# Side-chain replacements in a minibinder against a Limnobaculum YibL family protein

The binder covers a mixed surface on its target, a YibL family ribosome-associated protein from Limnobaculum. A short exposed strand leads into a loop bearing histidine, methionine and threonine, and the neighboring helices present both nonpolar and positively charged side chains. All structures described here are computed, and every effect on binding is an estimate from those models that has not been tested by experiment.

Target sequence: MKQQAAEIKRLSDRLDALNRKEKEIITKGLDTDLSEIDAEKITLQSEIERLRQEKSQVLSVKAQKIQKMPFNRPITKAEQADMGALKKTVKGLEVVHPMTALGREMGLKEVTGYAKSKF

Starting binder, 93 residues: SSKAEQLAEKIAEIGEEKRGESDVEELVDDEGTTYYDTEIDADDDPDLEYDLLLTPQKDDKYQIMFFVNDIFRDSISNASEDEVLDFVEEVLN

Co-folded model of the target and the binder:
Amino acid sequence: MKQQAAEIKRLSDRLDALNRKEKEIITKGLDTDLSEIDAEKITLQSEIERLRQEKSQVLSVKAQKIQKMPFNRPITKAEQADMGALKKTVKGLEVVHPMTALGREMGLKEVTGYAKSKF
Amino acid sequence: SSKAEQLAEKIAEIGEEKRGESDVEELVDDEGTTYYDTEIDADDDPDLEYDLLLTPQKDDKYQIMFFVNDIFRDSISNASEDEVLDFVEEVLN
Repeated sequence: MKQQAAEIKRLSDRLDALNRKEKEIITKGLDTDLSEIDAEKITLQSEIERLRQEKSQVLSVKAQKIQKMPFNRPITKAEQADMGALKKTVKGLEVVHPMTALGREMGLKEVTGYAKSKF
Repeated sequence: SSKAEQLAEKIAEIGEEKRGESDVEELVDDEGTTYYDTEIDADDDPDLEYDLLLTPQKDDKYQIMFFVNDIFRDSISNASEDEVLDFVEEVLN
């Protein structure tokens, strides 16, 4: 995911540079052929969109897998302070924090535990 | 930058040394709480990511949570800066 985010940033920076170059050519009334700039912009836009879709699909698949677990509840602050103890007592506990990429994808407002058995 | 941000940068330095490319993101929730998430991409496995989520607490103490592929693994709370760094060294070892 981070590797994709870094690549998206790199491509976006290149796209911004092309936009600035295109604006300069137009603003100064230069008789420069823009077709190569337009082609590169289309390629960059397509690659950025592809990478964004891949990231969204990965997170959506993870979210769906966890959301299928039959039991969920917020994790208390006391439990958060010692989640090792909770994980030892709850087999297969998956905990998602709302500030992680997955937590934001799932729309969580609090630290939430998911499990296949009641806890 | 704040003490918490500086601590998060030290966490990223450990991540760079032990596992791979590491970057810090500042995150703010709806209640205004600031978190520092250090995302670490493992050099030896493109499908392996770590997160170390640092949350300032009272009295220059911190909570730090460790995630592997966005799923919680371990944490400590009410930790000093040194305790946070020791935790990070341990979980990334």

In the starting model, the binder's fifth strand pairs with the target strand through a backbone hydrogen bond between binder F72 and target V95. Binder Y35, L53, M65 and F67 gather around target H97. Below, target residues are always marked as such, and all other residues belong to the binder. Each variant is made from, and compared with, the baseline, meaning the best design up to that point.

## The binder sheet and its edge strand

The first variant combines L27Y, E39T and D41E, and scores below the baseline. In the starting design, L27 on the first strand rests against target M99, while E39 and D41 on the second lie against target K2. The variant cannot be placed reliably on the target, so the effects of the bulkier tyrosine, shorter threonine and longer glutamate are unresolved.

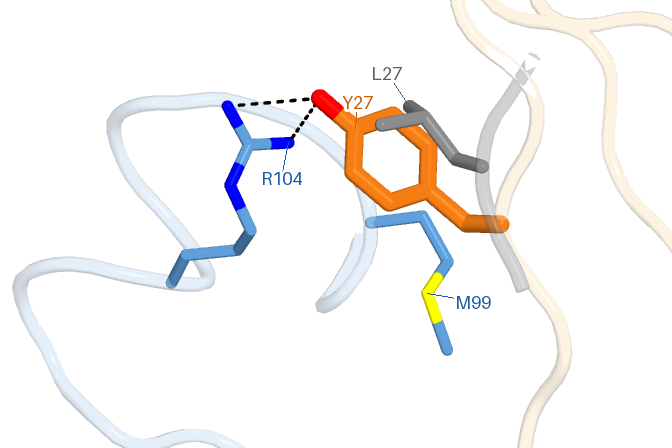
L27Y beside target M99 and R104, with the old side chain in gray, the new one in orange and target residues in blue. In every panel, a dashed line is a polar contact in that particular model; the text counts only contacts that most of the models share.

D41P, L53A and F72N together also score below the baseline. The original F72 ring lies against target M83, K87 and V95, and L53 meets target H97. No dependable model of the new complex emerges. Both positions give up nonpolar surface, and proline removes a backbone hydrogen-bond donor from a strand, so any of the replacements could contribute.

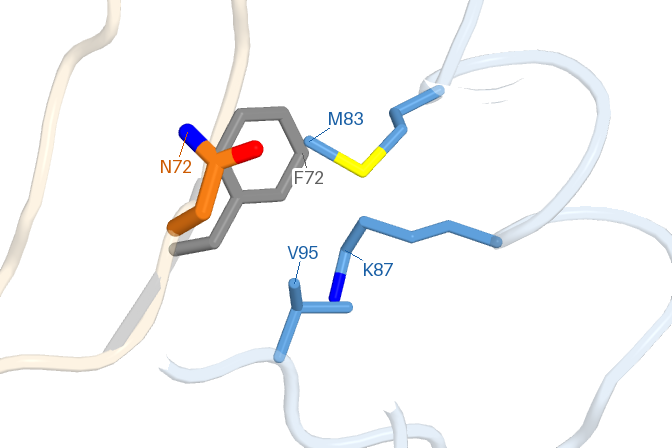
F72N with target M83, K87 and V95, the variant superimposed on the earlier design's pose.

Pairing L53Y with F72R gives a score below the baseline. Tyrosine puts a larger side chain at the position facing target H97, and arginine brings positive charge to the one facing target K87. Crowding and repulsion are both plausible, but the binding geometry is too uncertain to confirm either.

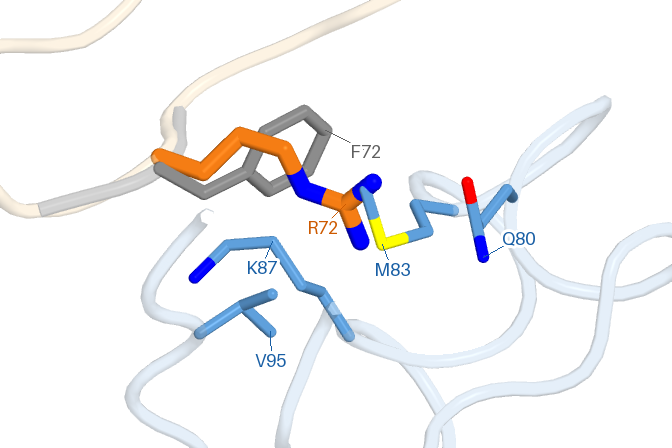
F72R with target Q80, M83, K87 and V95, the variant overlaid on the earlier design's pose.

With E49L, M65L and F72D, the design scores below the baseline. Beforehand, E49 only grazes target M1 and K2, and M65 lies against target M83 and H97. The variant again lacks a trustworthy placement. Exchanging the F72 ring for a small carboxylate may cost nonpolar packing, although that effect is not isolated.

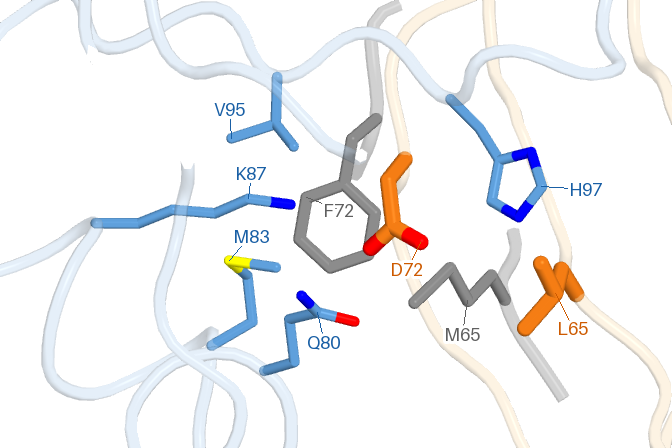
F72D and M65L near target Q80, M83, K87, V95 and H97.

The combination of D23Q, E39Q and S77Y scores about level with the baseline. In a binder loop, Y77 keeps the serine's contact with target A81 and also lies against target Q80, hydrogen bonding to its backbone. However, Q39 leaves target K2, M65 leaves target M83, and position 23 has no lasting contact in either form. The gains and losses may cancel, and the starting design remains the baseline.

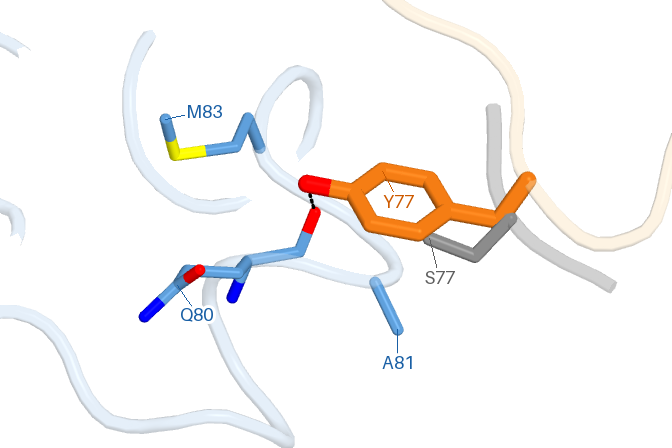
S77Y alongside target Q80, A81 and M83.

## The target's histidine loop and adjoining helices

A variant carrying D41F, D51E and R73N scores far above the baseline. F41 retains the contact with target K2 and extends to target A5, laying a nonpolar ring against the N-terminal helix. On the third strand, D51 has no steady partner, whereas E51, longer by one methylene, reaches target T100 and hydrogen bonds to the backbone of target A101. On the fifth, a glancing contact between R73 and target K87 becomes a hydrogen bond from the N73 backbone.

Elsewhere, D37 forms a salt bridge with target R104 and D70 with target K62, while D70 loses its hydrogen bond to the target L102 backbone and M65 leaves target M83. Better reach at position 51 and broader packing at 41 are likely contributors. All three replacements enter the new baseline.

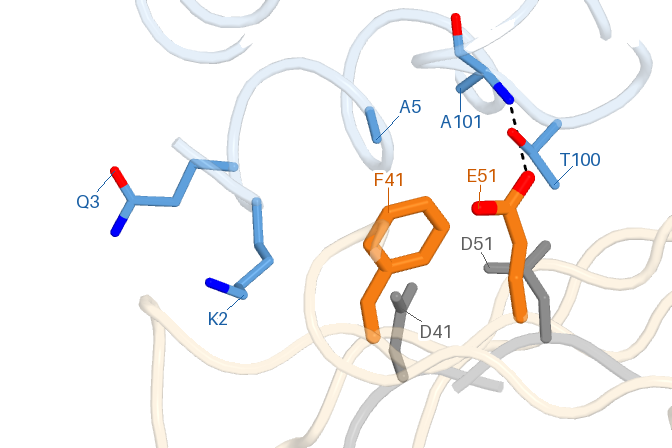
D41F and D51E with target K2, Q3, A5, T100 and A101.

Introducing E51F, L53F and F67L puts the score far below this baseline. All three positions face the same stretch: E51 meets target T100 and A101, L53 meets target H97 and M99, and F67 meets target H97 and T100. The new complex is not modeled with confidence. A phenylalanine side chain cannot supply the glutamate's hydrogen bond, and redistributing bulk around target H97 may also spoil the fit.

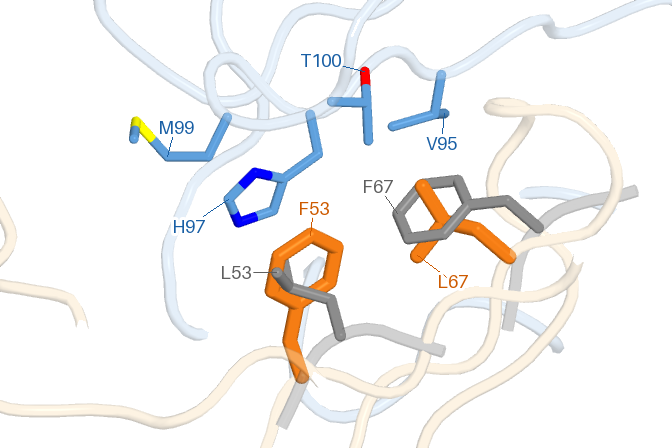
L53F and F67L around target V95, H97, M99 and T100.

The loop replacements L48K and D70G score far above the baseline. Position 48 makes no persistent target contact as either leucine or lysine. D70 forms a salt bridge with target K62 and lies against target L102, whereas G70 only brushes target V95, V96 and L102. E49 now pairs with target K62, and the salt bridge between D30 and target K109 disappears.

These contacts do not readily explain so large a gain. Glycine may relax the turn before the fifth strand, and lysine may suit a loop on this acidic binder better than leucine does. Both are carried forward in the baseline.

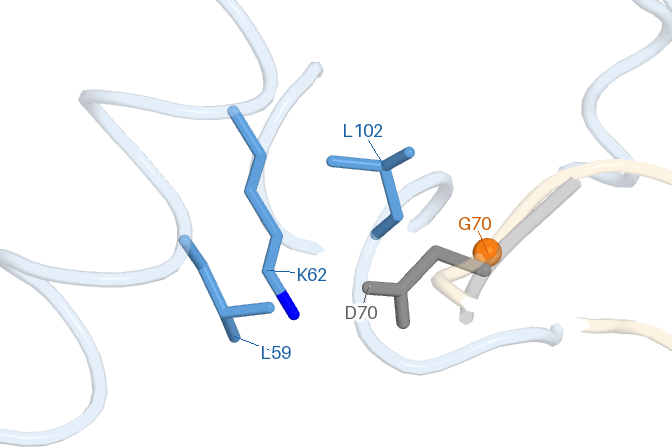
D70G near target L59, K62 and L102.

L27Y with E51D scores far below the updated baseline. Y27 stays against target M99 and hydrogen bonds to target R104, where leucine simply packs. D51 still touches target T100 but loses the bond to the target A101 backbone, presumably because it is too short. E25 also loses its salt bridge with target R104, D29 leaves target M99 and M65 leaves target H97, although E31 gains a salt bridge with target K77. The tyrosine may share responsibility for the decline.

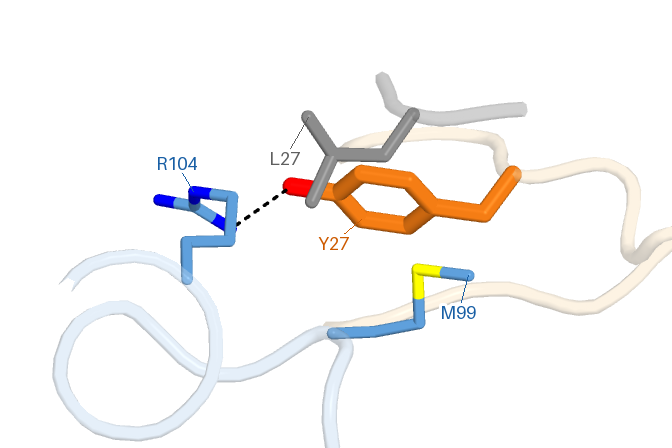
L27Y next to target M99 and R104.

When D43Y, E51M and N69S are combined, the score falls far below the baseline. Y43 trades a salt bridge with target K2 for a marginal contact. M51 lies against target H97, M99 and T100 without the hydrogen bond to target A101, and the S69 backbone bonds to target K62, which N69 only skims.

The binder also shifts on the target. G70 pairs with the backbone of target H97 and I71 meets target I66, while E25 and L27 part from target R104 and D29 from target M99. The new contacts apparently do not make up for those lost.

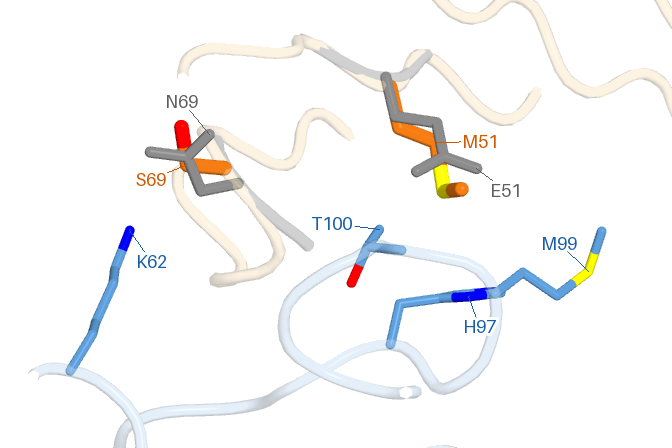
E51M and N69S with target K62, H97, M99 and T100, the old binder superimposed on the new pose.

## The patch beside the paired strands and the polar contacts

The set D29H, F41H and F72V scores below the baseline. H29 preserves the contact with target M99. F41 spans target M1, K2 and A5, but the more polar H41 holds only target K2. V72 maintains the strand pairing and the packing with target M83 and V95, yet meets target K87 through a backbone hydrogen bond in place of packing.

The links from E49 to target K62 and from N73 to target K87 are lost, while S75 and S77 pick up target Q80 and A81, respectively. Reduced nonpolar coverage at positions 41 and 72 is a reasonable explanation.

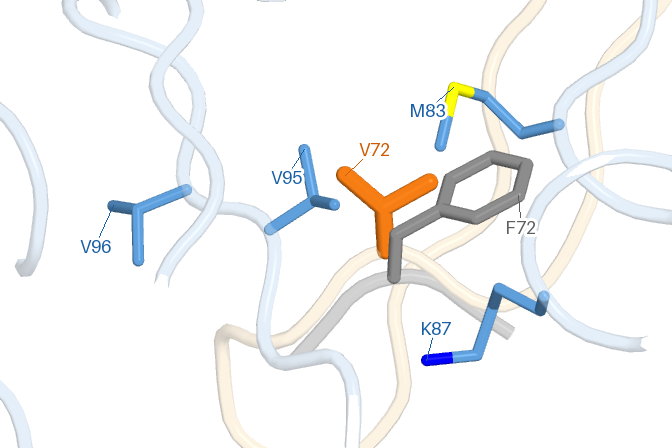
F72V against target M83, K87, V95 and V96.

L27V, E49L and F72D yield a score below the baseline. V27 keeps the leucine's contacts with target M99 and R104. L49 cannot form the salt bridge with target K62 and sits only loosely near target M1, L59 and A101. D72 remains paired with target V95 and forms a salt bridge with target K87, but no longer covers target M83.

Further salt bridges appear from D30 to target K109 and from E39 to target R104. The result suggests that added charge pairs do not compensate for losing the F72 ring, the E49 carboxylate, or both.

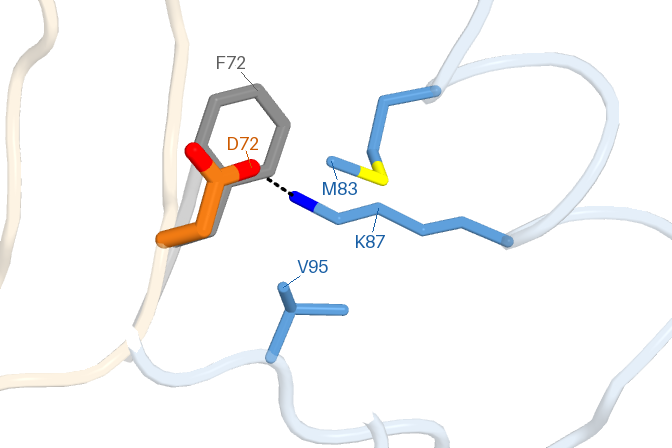
F72D facing target M83, K87 and V95.

The variant bearing Y35F and E51Q scores far below the baseline. F35 contacts target H97 and M99 just as tyrosine does. Q51 stays on target T100 but loses the hydrogen bond to target A101. The salt bridges from E25 and D37 to target R104, and from E49 to target K62, also vanish, while I71 gains contact with target I66.

Glutamine matches glutamate in length, so position 51 appears to need the carboxylate as well as the reach. A role for the Y35 hydroxyl cannot be excluded.

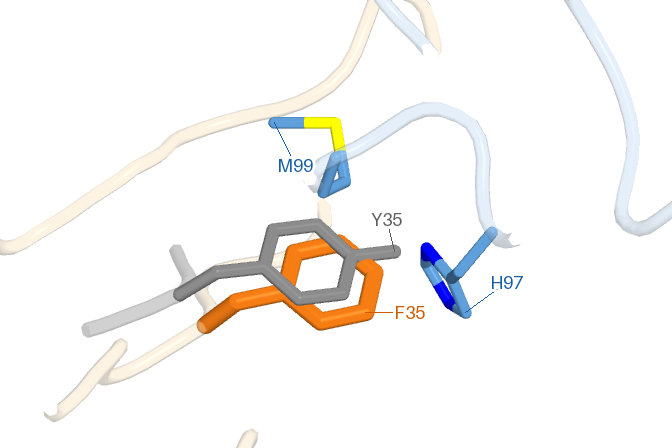
Y35F beside target H97 and M99.

Together, E39M, G70Y and F72I score below the baseline. M39 gives up a salt bridge with target K55 and scarcely reaches target A101. Y70 adds packing against target L59, K62 and L102. I72 stays paired with target V95 but contacts target L86 instead of target M83 and K87.

N73 loses its bond to target K87, while M65 and S75 gain contact with target Q80, and S77 with target A81. The lost salt bridge, the missing ring at 72 or a less flexible turn may outweigh these additions.

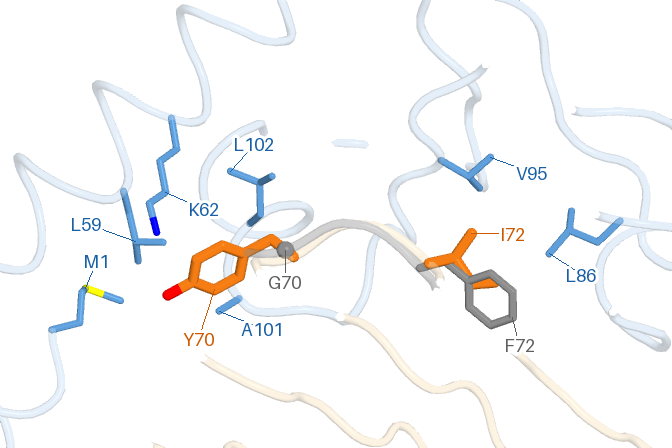
G70Y and F72I among target M1, L59, K62, L86, V95, A101 and L102.

## The interface rim and the flanks of the histidine loop

E21D plus M65I scores roughly even with the baseline. The shorter D21 draws back from target A6, and the branched I65 retains only a faint contact with target H97. Neither original contact seems critical, and the baseline is unchanged.

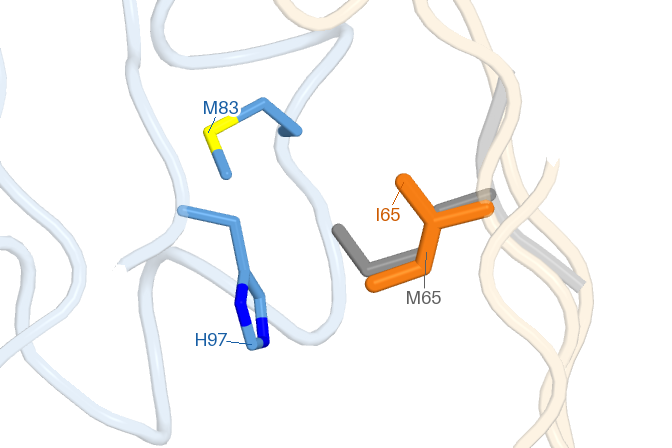
M65I near target M83 and H97.

With D23I and D37N, the score is about the same as the baseline's. I23 settles against target K9, whereas the aspartate has no steady partner. Neutral N37 loses the salt bridge with target R104 and lies loosely near it and target M99, T100 and A101. The effects may offset each other or may both be small, and neither replacement is retained.

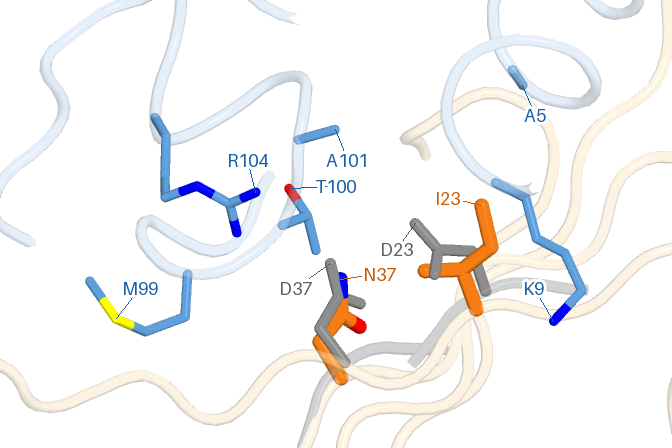
D37N and D23I with target A5, K9, M99, T100, A101 and R104.

## The complete interface

The best design overall carries D41F, L48K, D51E, D70G and R73N. It scores far above the starting design, and its interface is predicted with confidence.

Final binder: SSKAEQLAEKIAEIGEEKRGESDVEELVDDEGTTYYDTEIFADDDPDKEYELLLTPQKDDKYQIMFFVNGIFNDSISNASEDEVLDFVEEVLN

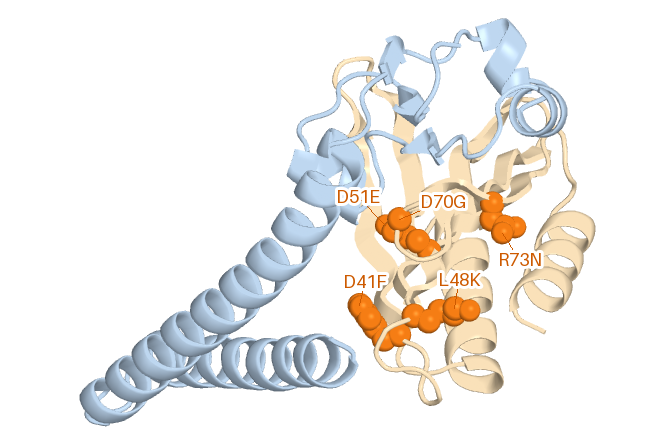
The whole final complex, with the target in pale blue, the binder in pale orange and side chains that differ from the start as orange spheres.

The predictions favor a sheet that pairs with target V95 and covers target H97, M99 and T100 with largely nonpolar side chains, here L27, Y35, L53 and F67. They favor glutamate at binder position 51, where it reaches the backbone of target A101, and phenylalanine both at 72, against target M83, K87 and V95, and at 41, against target M1, K2 and A5. Glycine at 70 is favored in company with lysine at 48. Around this center, acidic side chains meet the target's positive charges: E25 and D37 at target R104, E39 at target K55, D43 at target K2 and E49 at target K62. Positions 21, 23, 37, 65 and 77 appear more tolerant of change.

The models argue against shortening or neutralizing E51, and against exchanging F72 for a polar, charged or smaller branched residue, even when new contacts appear elsewhere. Because every variant combines replacements, these preferences are inferred from recurring patterns rather than from isolated effects.